Designing a nanobody against a DUF6985 protein

Our starting design is a 124-residue nanobody, and its target is a DUF6985 domain-containing protein from Crocinitomicaceae.

Target sequence: MQQINTPTIGTLTQNEKFQEWWRSAAINIPFVGMDLPVTFMDFIPENDALFLKEAEEAIQSFMNLESTYKFQIAEHVMANFKEVASYLGEEGIPKEMKNVNLLSIWNFVYPTEIFMSRRHKADKDVYLILACECEWEKEHGLQFVFRQGRKLTRVSDQDGHLTNADAFDIPDSEDKLLRDF

Starting nanobody: DVQLVESGGGLVHPGGSLRLSCAASGRTSSLFMMGWFRQAPGKDREFVAAIILANGSTYYADSVQGRFTISRDNDKNSVYLQMNSLKPEDTAVYYCAAWLMKDFLRSFDRPDYWGRGTQVTVSS

Predicted starting complex, target first:
Amino acid sequence: MQQINTPTIGTLTQNEKFQEWWRSAAINIPFVGMDLPVTFMDFIPENDALFLKEAEEAIQSFMNLESTYKFQIAEHVMANFKEVASYLGEEGIPKEMKNVNLLSIWNFVYPTEIFMSRRHKADKDVYLILACECEWEKEHGLQFVFRQGRKLTRVSDQDGHLTNADAFDIPDSEDKLLRDF
Amino acid sequence: DVQLVESGGGLVHPGGSLRLSCAASGRTSSLFMMGWFRQAPGKDREFVAAIILANGSTYYADSVQGRFTISRDNDKNSVYLQMNSLKPEDTAVYYCAAWLMKDFLRSFDRPDYWGRGTQVTVSS
Repeated sequence: MQQINTPTIGTLTQNEKFQEWWRSAAINIPFVGMDLPVTFMDFIPENDALFLKEAEEAIQSFMNLESTYKFQIAEHVMANFKEVASYLGEEGIPKEMKNVNLLSIWNFVYPTEIFMSRRHKADKDVYLILACECEWEKEHGLQFVFRQGRKLTRVSDQDGHLTNADAFDIPDSEDKLLRDF
Repeated sequence: DVQLVESGGGLVHPGGSLRLSCAASGRTSSLFMMGWFRQAPGKDREFVAAIILANGSTYYADSVQGRFTISRDNDKNSVYLQMNSLKPEDTAVYYCAAWLMKDFLRSFDRPDYWGRGTQVTVSS
């Protein structure tokens, strides 16, 4: 199938079945401390001439996030854990997480890959999804979404929604994470 | 923890139309994609159509492109397959399917959840 070459993400290969999906090899992501593959979702070169440039800018911004940003988003990770735990009850909570705090919760989050997609309404920016496994929700996983790769907009199960505004069908002005952009 | 229930199958003459529905229940807010597969007797199950629930992007098998339309109603946790210009070759059991995002790229042919299927028969 076809390939494209980009300066930062490198070579992306078009999916054989879904021609709008393009996937890279694992590349080093300093903010996360891991090598992760990148997938473009819904990318058709003829339909979106700016996507590659904006995706490259987003991944560069994501790579350059300061490690202290993890502390700023940790309360949202804890909120996701507490919400899931409320469904499971005490016996459903992993034993290792009974004393979890804002620093230690990251020990239970395992990044696996990056997706990038354009939000097709409102701002129409490129968003970066950090997809993760996590110990408290092994079936549905966890995602962190970053507008332009630099500003957290959503922490949730991996549902593919880029913003809470889209997920809950509310105006952007009512989305606390989006309105702070 | 997700259940999928199909409806709308039946018998129709060639050139006719049917609309299939699939209602999801359970923990549906975490679903990434829903769609349809079909299986004719003696053949492998094959992809028909799918829609990403978050953004409405659609995908179709070549054999149904232009004749079938998938759509969604997130408020009802449902997807629909409008099947027009039906041919005898479209005769199959149609299965609703759903994917979690983390499993989609690894095993597209193995959705995380399946319905029980609904029969569509196209015959003179």

The nanobody sits mainly on target loops. Its CDR1 lies against the target's E137, H140 and D157, and CDR2 reaches G160, H161 and D42. CDR3 covers the target's aromatic F18 and W21 and extends to the strand residues F115 and I129. Numbering runs sequentially along each chain, without an antibody scheme.

All structures and binding changes here come from computational prediction, not measurement. Each candidate mutates the parent, meaning the best nanobody so far, and is compared with it.

We begin with S30->N in CDR1, where serine rests against target H140 and D157 and hydrogen bonds to D157. The predicted effect on binding is unfavorable. Asparagine hydrogen bonds to both residues, yet the parent stands. The contacts do not explain this, though the site may prefer a smaller side chain.

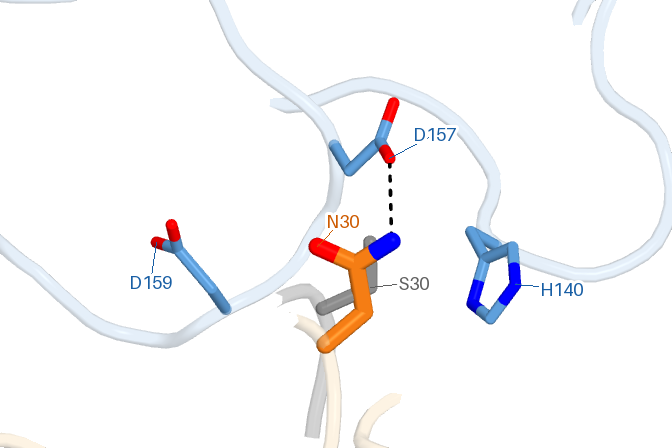
S30->N beside target H140, D157 and D159, with the old side chain gray, the new one orange and target residues blue. These views use one predicted model apiece and draw its polar contacts as dashes; the text follows the consensus of the predictions, so the two can differ.

S30->R changes the same serine, together with L105->M in CDR3, where leucine touches target W21, T39 and F115. The pair makes predicted binding weaker. No reliable placement emerges for this candidate, so we have no new contacts to read and cannot blame either mutation alone.

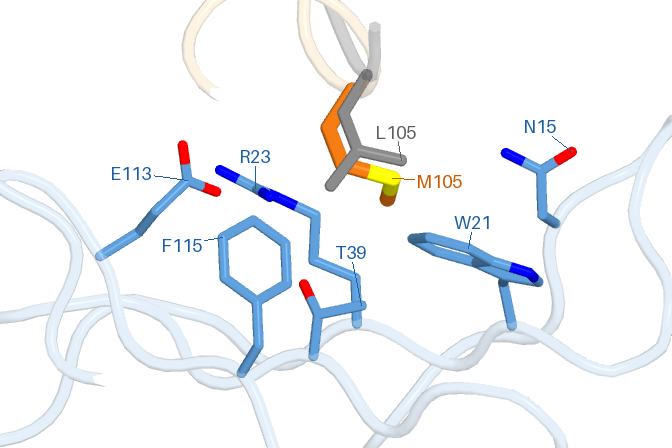
L105->M amid target N15, W21, R23, T39 and F115.

Next come S57->Y, replacing a CDR2 serine hydrogen bonded to target D42, and L100->Q, replacing a CDR3 leucine against target E139 and H140. Predicted affinity falls sharply. The model cannot settle on how the proteins meet, so any role for the added bulk or polarity is conjecture.

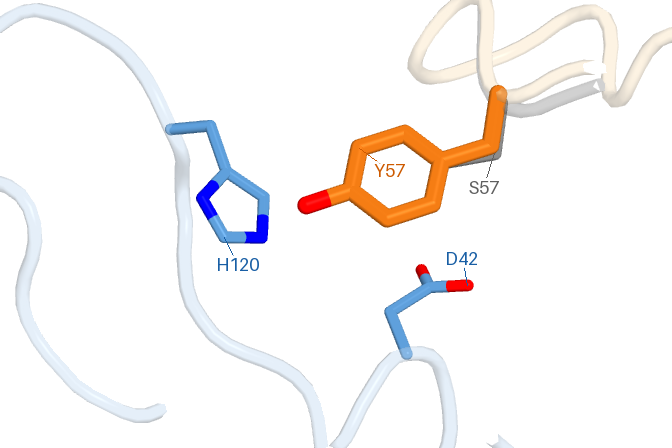
S57->Y near target D42 and H120.

S57->T alone adds a methyl group beside the hydroxyl that bonds to target D42. Think of it as neutral for predicted binding, so the parent stays. Threonine makes no lasting contact, and the binder's N55 and Y59 also let go of D42, suggesting that these hydrogen bonds contribute little.

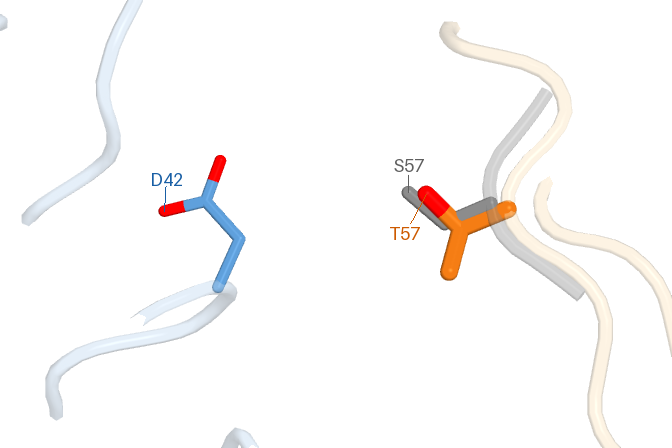
S57->T beside target D42.

Y59->F removes a hydroxyl from a CDR2 residue that lies on target F18 and hydrogen bonds to W21 and D42. With it, L105->S shortens the leucine on target W21, T39 and F115. The computed verdict is strongly unfavorable. The binder's position becomes uncertain, perhaps because both mutations take something from the contact with W21.

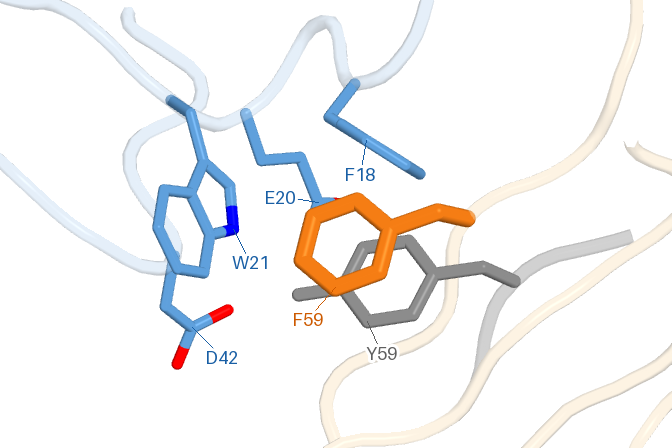
Y59->F among target F18, E20, W21 and D42.

F108->W enlarges a CDR3 ring that lies against target K17 and F18. It makes predicted binding stronger, and this candidate becomes the parent. Tryptophan keeps both partners, while the binder's F47, I52 and M101 gain contact with target F18, W21 and M41, respectively. The broader ring probably improves packing enough to outweigh a lost salt bridge between binder D109 and target K17.

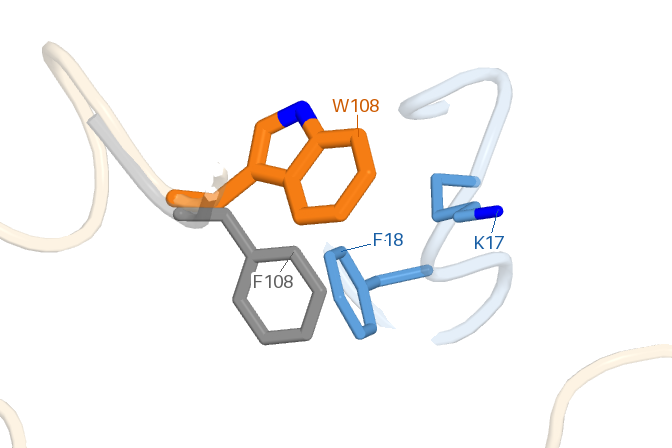
F108->W against target K17 and F18.

M33->A in CDR1 and D112->N in CDR3 alter residues with no consistent target contact. Predicted affinity rises, and both are carried forward. Neither new residue engages the target, and small gains and losses elsewhere offer no clear explanation. The loops may settle differently, or removing a negative charge may suit the acidic target, but we cannot divide the credit.

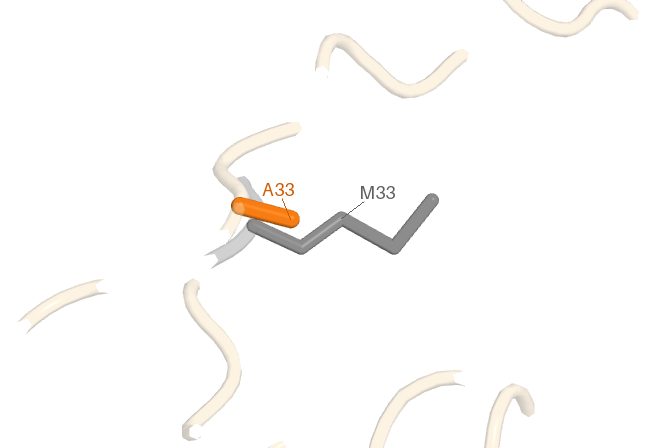
M33->A, with no target residue close enough to draw.

A54->G removes a CDR2 methyl group that nestles against target G160 and H161. Expect a large downgrade to binding. Glycine only grazes H161. The methyl probably supplies close packing against this target loop, and glycine may also make CDR2 more flexible.

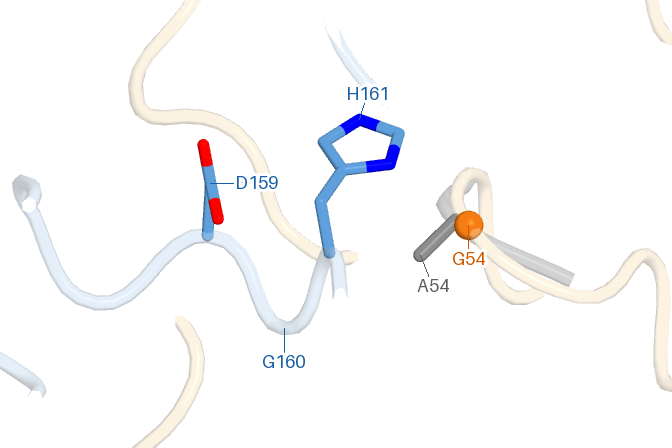
A54->G beside target D159, G160 and H161.

L53->Y changes the neighboring leucine, which just brushes target H161. The model's call is neutral, and we keep the parent. Tyrosine makes equally little contact. The binder's K76 picks up H161 while CDR1 loses some contacts, changes that may cancel.

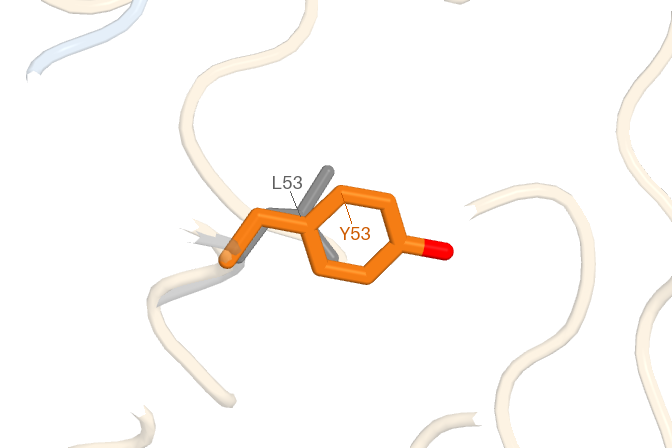
L53->Y, with no target residue within drawing range.

Now L100->Y replaces the leucine on target E139 and H140, and F104->A removes a CDR3 ring from target F18 and W21. Together they make predicted binding much weaker. Tyrosine adds hydrogen bonds to E139 and H140, but alanine hardly reaches W21, and binder R27 loses its salt bridge to target D157. Lost aromatic packing is a plausible cause, although the pair does not isolate it.

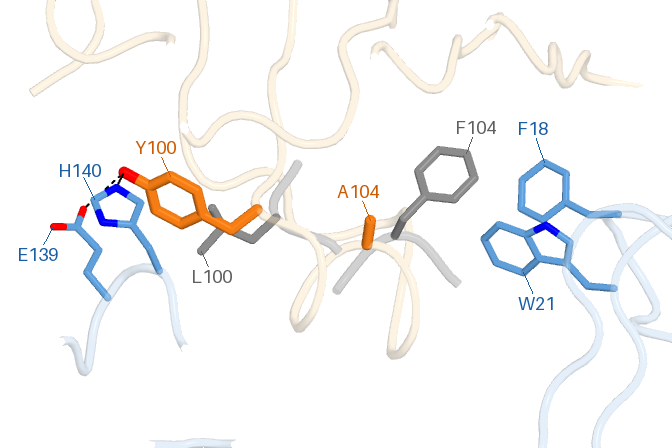
L100->Y and F104->A with target F18, W21, E139 and H140.

I52->L changes a CDR2 residue in marginal contact with target W21, while L105->E changes a leucine now resting on target N15 and W21. Predicted affinity goes up, giving us a new parent with both mutations. L52 stays marginal. E105 keeps the packing and hydrogen bonds to N15, with the backbone also taking part. Glutamate may fit because its carbon chain can lie against W21 while its tip meets polar surroundings.

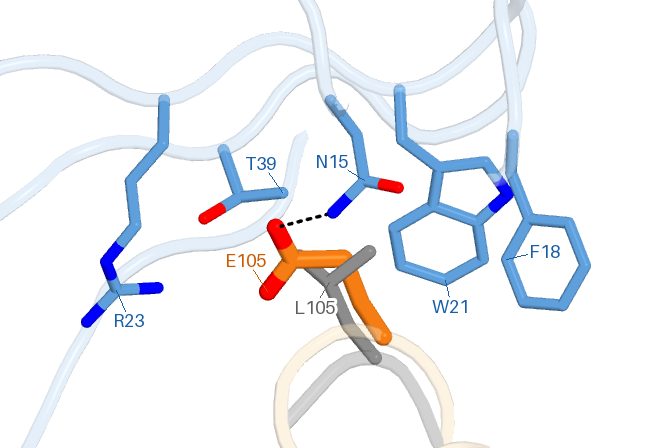
L105->E among target N15, F18, W21, R23 and T39.

E105->L exchanges that glutamate on target N15 and W21 for the original leucine, leaving L52 in place. Think of this as a predicted downgrade. Leucine touches W21 and F115 but loses the hydrogen bonds to N15. This single mutation shows that glutamate itself is favored here, probably through those bonds, so E105 stays.

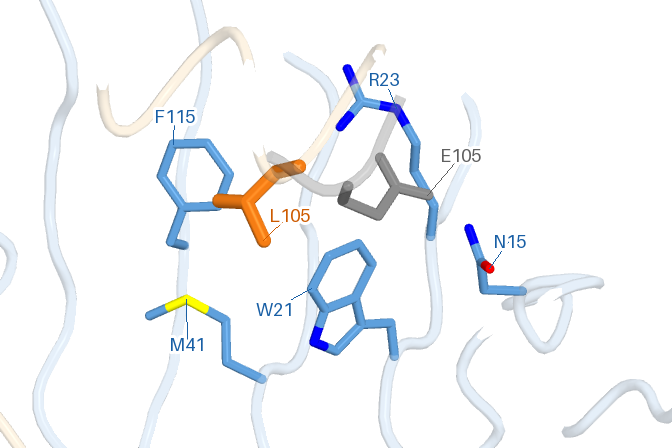
E105->L near target N15, W21, R23, M41 and F115.

S57->E puts a charge on the CDR2 position where serine now only skims target H120. The predicted effect is neutral, leaving the parent unchanged. Glutamate scarcely meets target D42, and is presumably too peripheral for their like charges to matter.

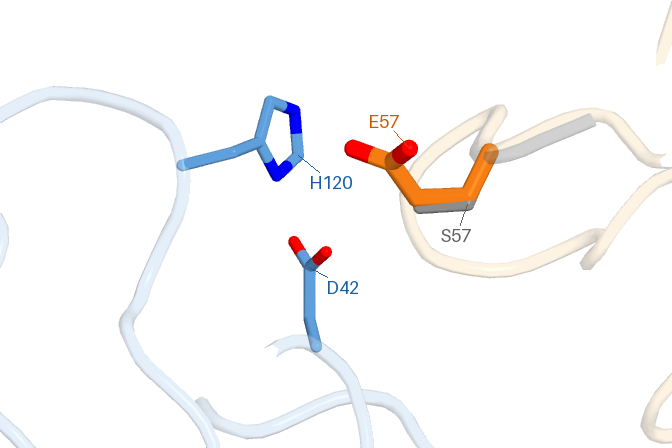
S57->E near target D42 and H120.

R27->G removes a CDR1 arginine that forms salt bridges with target E137 and D157, hydrogen bonds to Y87 and lies on H140. Alongside it, A54->I enlarges the alanine on target G160 and H161. The pair weakens predicted binding. Isoleucine keeps alanine's partners, whereas glycine retains only a faint touch on H140. Lost charge pairing is the likelier cause, though isoleucine could also crowd the loop.

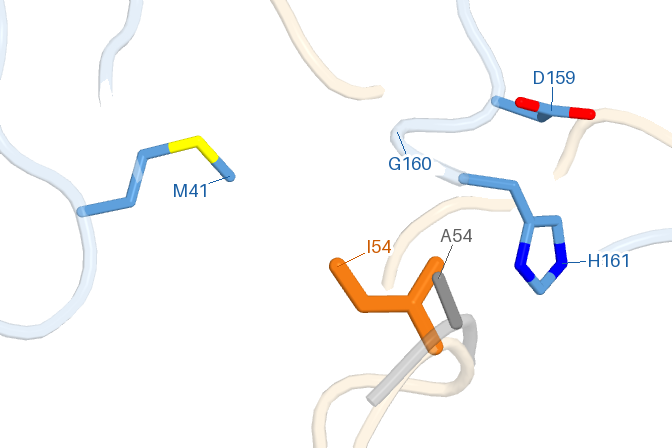
A54->I beside target M41, D159, G160 and H161.

S30->Y replaces the serine on target H140 and D157, and M101->F replaces a CDR3 methionine against target F115, I129 and Q158. With both, modelled affinity drops steeply. Y30 lacks the hydrogen bond to D157, while F101 loses I129 and gains M41 and G160. Either rigid ring may fit less well than the small or flexible residue it replaces.

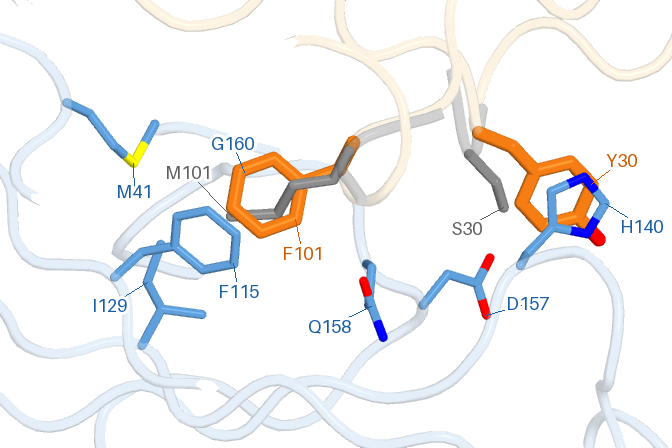
M101->F and S30->Y with target M41, F115, I129, H140, D157 and Q158.

R106->K changes a CDR3 arginine that forms a salt bridge with target E113 and sits near the like-charged target R23. Count it as neutral for predicted binding, with the parent retained. Lysine reproduces both relationships, suggesting that either positive group serves.

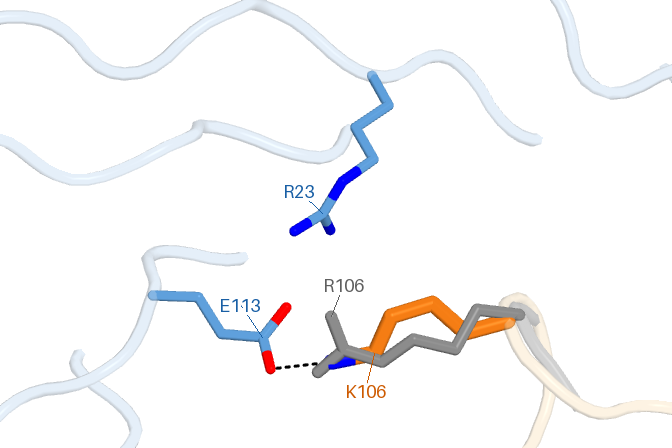
R106->K near target R23 and E113.

Y59->G removes the tyrosine that now covers target F18, E20 and W21 and hydrogen bonds to W21. E105->M replaces the glutamate bonded to target N15. The computed result is strongly unfavorable. Glycine makes only glancing contact with K17 and F18, and methionine lies on W21, R23 and F115 without bonding to N15. The losses of ring packing and hydrogen bonds may both contribute.

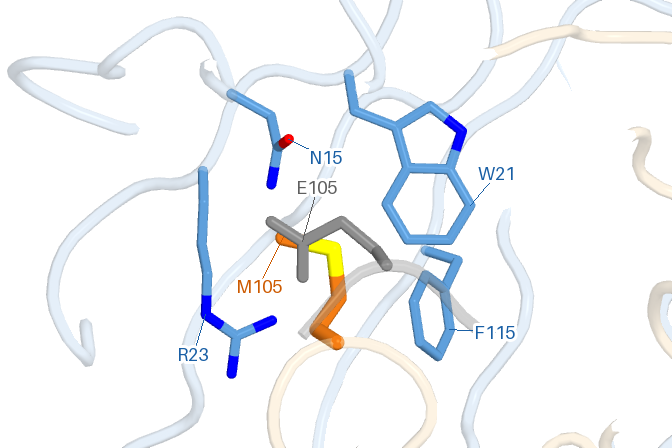
E105->M among target N15, W21, R23 and F115.

S30->K lengthens the serine beside target H140 and D157, while Y59->F removes the hydroxyl bonded to target W21. They make predicted binding far weaker. Lysine forms a salt bridge with D157, and phenylalanine keeps F18 and W21 but loses E20 and the hydrogen bond. Crowding at position 30, the missing hydroxyl, or both may outweigh the new charge pair.

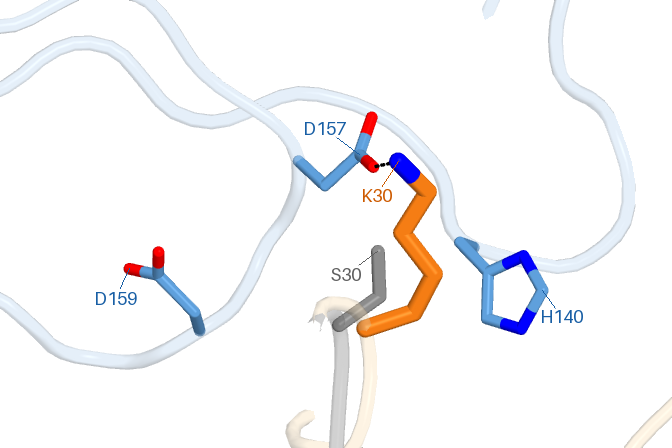
S30->K beside target H140, D157 and D159.

The best design therefore carries M33->A, I52->L, L105->E, F108->W and D112->N. Its interface is modelled with confidence, and it is predicted to bind far better than the start.

Best nanobody: DVQLVESGGGLVHPGGSLRLSCAASGRTSSLFAMGWFRQAPGKDREFVAAILLANGSTYYADSVQGRFTISRDNDKNSVYLQMNSLKPEDTAVYYCAAWLMKDFERSWDRPNYWGRGTQVTVSS

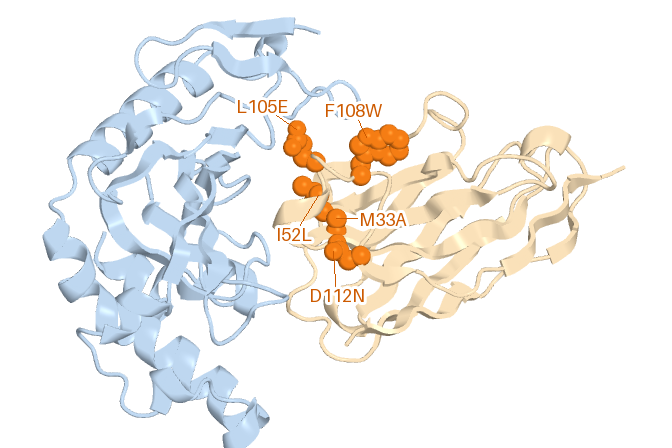
The whole final complex, with the target pale blue, the binder pale orange and side chains that differ from the start as orange spheres.

What does this target want? The predictions favor aromatic cover over its K17, F18 and W21, supplied by the binder's Y59, F104 and especially W108. They favor glutamate at binder position 105, able to hydrogen bond to target N15, and alanine over glycine at 54, against target G160 and H161. At the target's acidic patch around E137 and D157, they support a long positive R27 and a small polar S30. The flexible M101 reaches target F115 and I129, and L100 rests on target E139. Evidence for binder positions 27, 59, 100, 101 and 104 comes only from paired mutations, as does the benefit of A33 with N112.

There is some freedom in the binder at 53, at 57 for threonine or glutamate, and at 106 for lysine. The predictions argue against enlarging S30, removing the methyl of A54, stripping rings or the Y59 hydroxyl from the aromatic patch, and making position 105 hydrophobic. An extra hydrogen bond or salt bridge does not by itself improve predicted binding.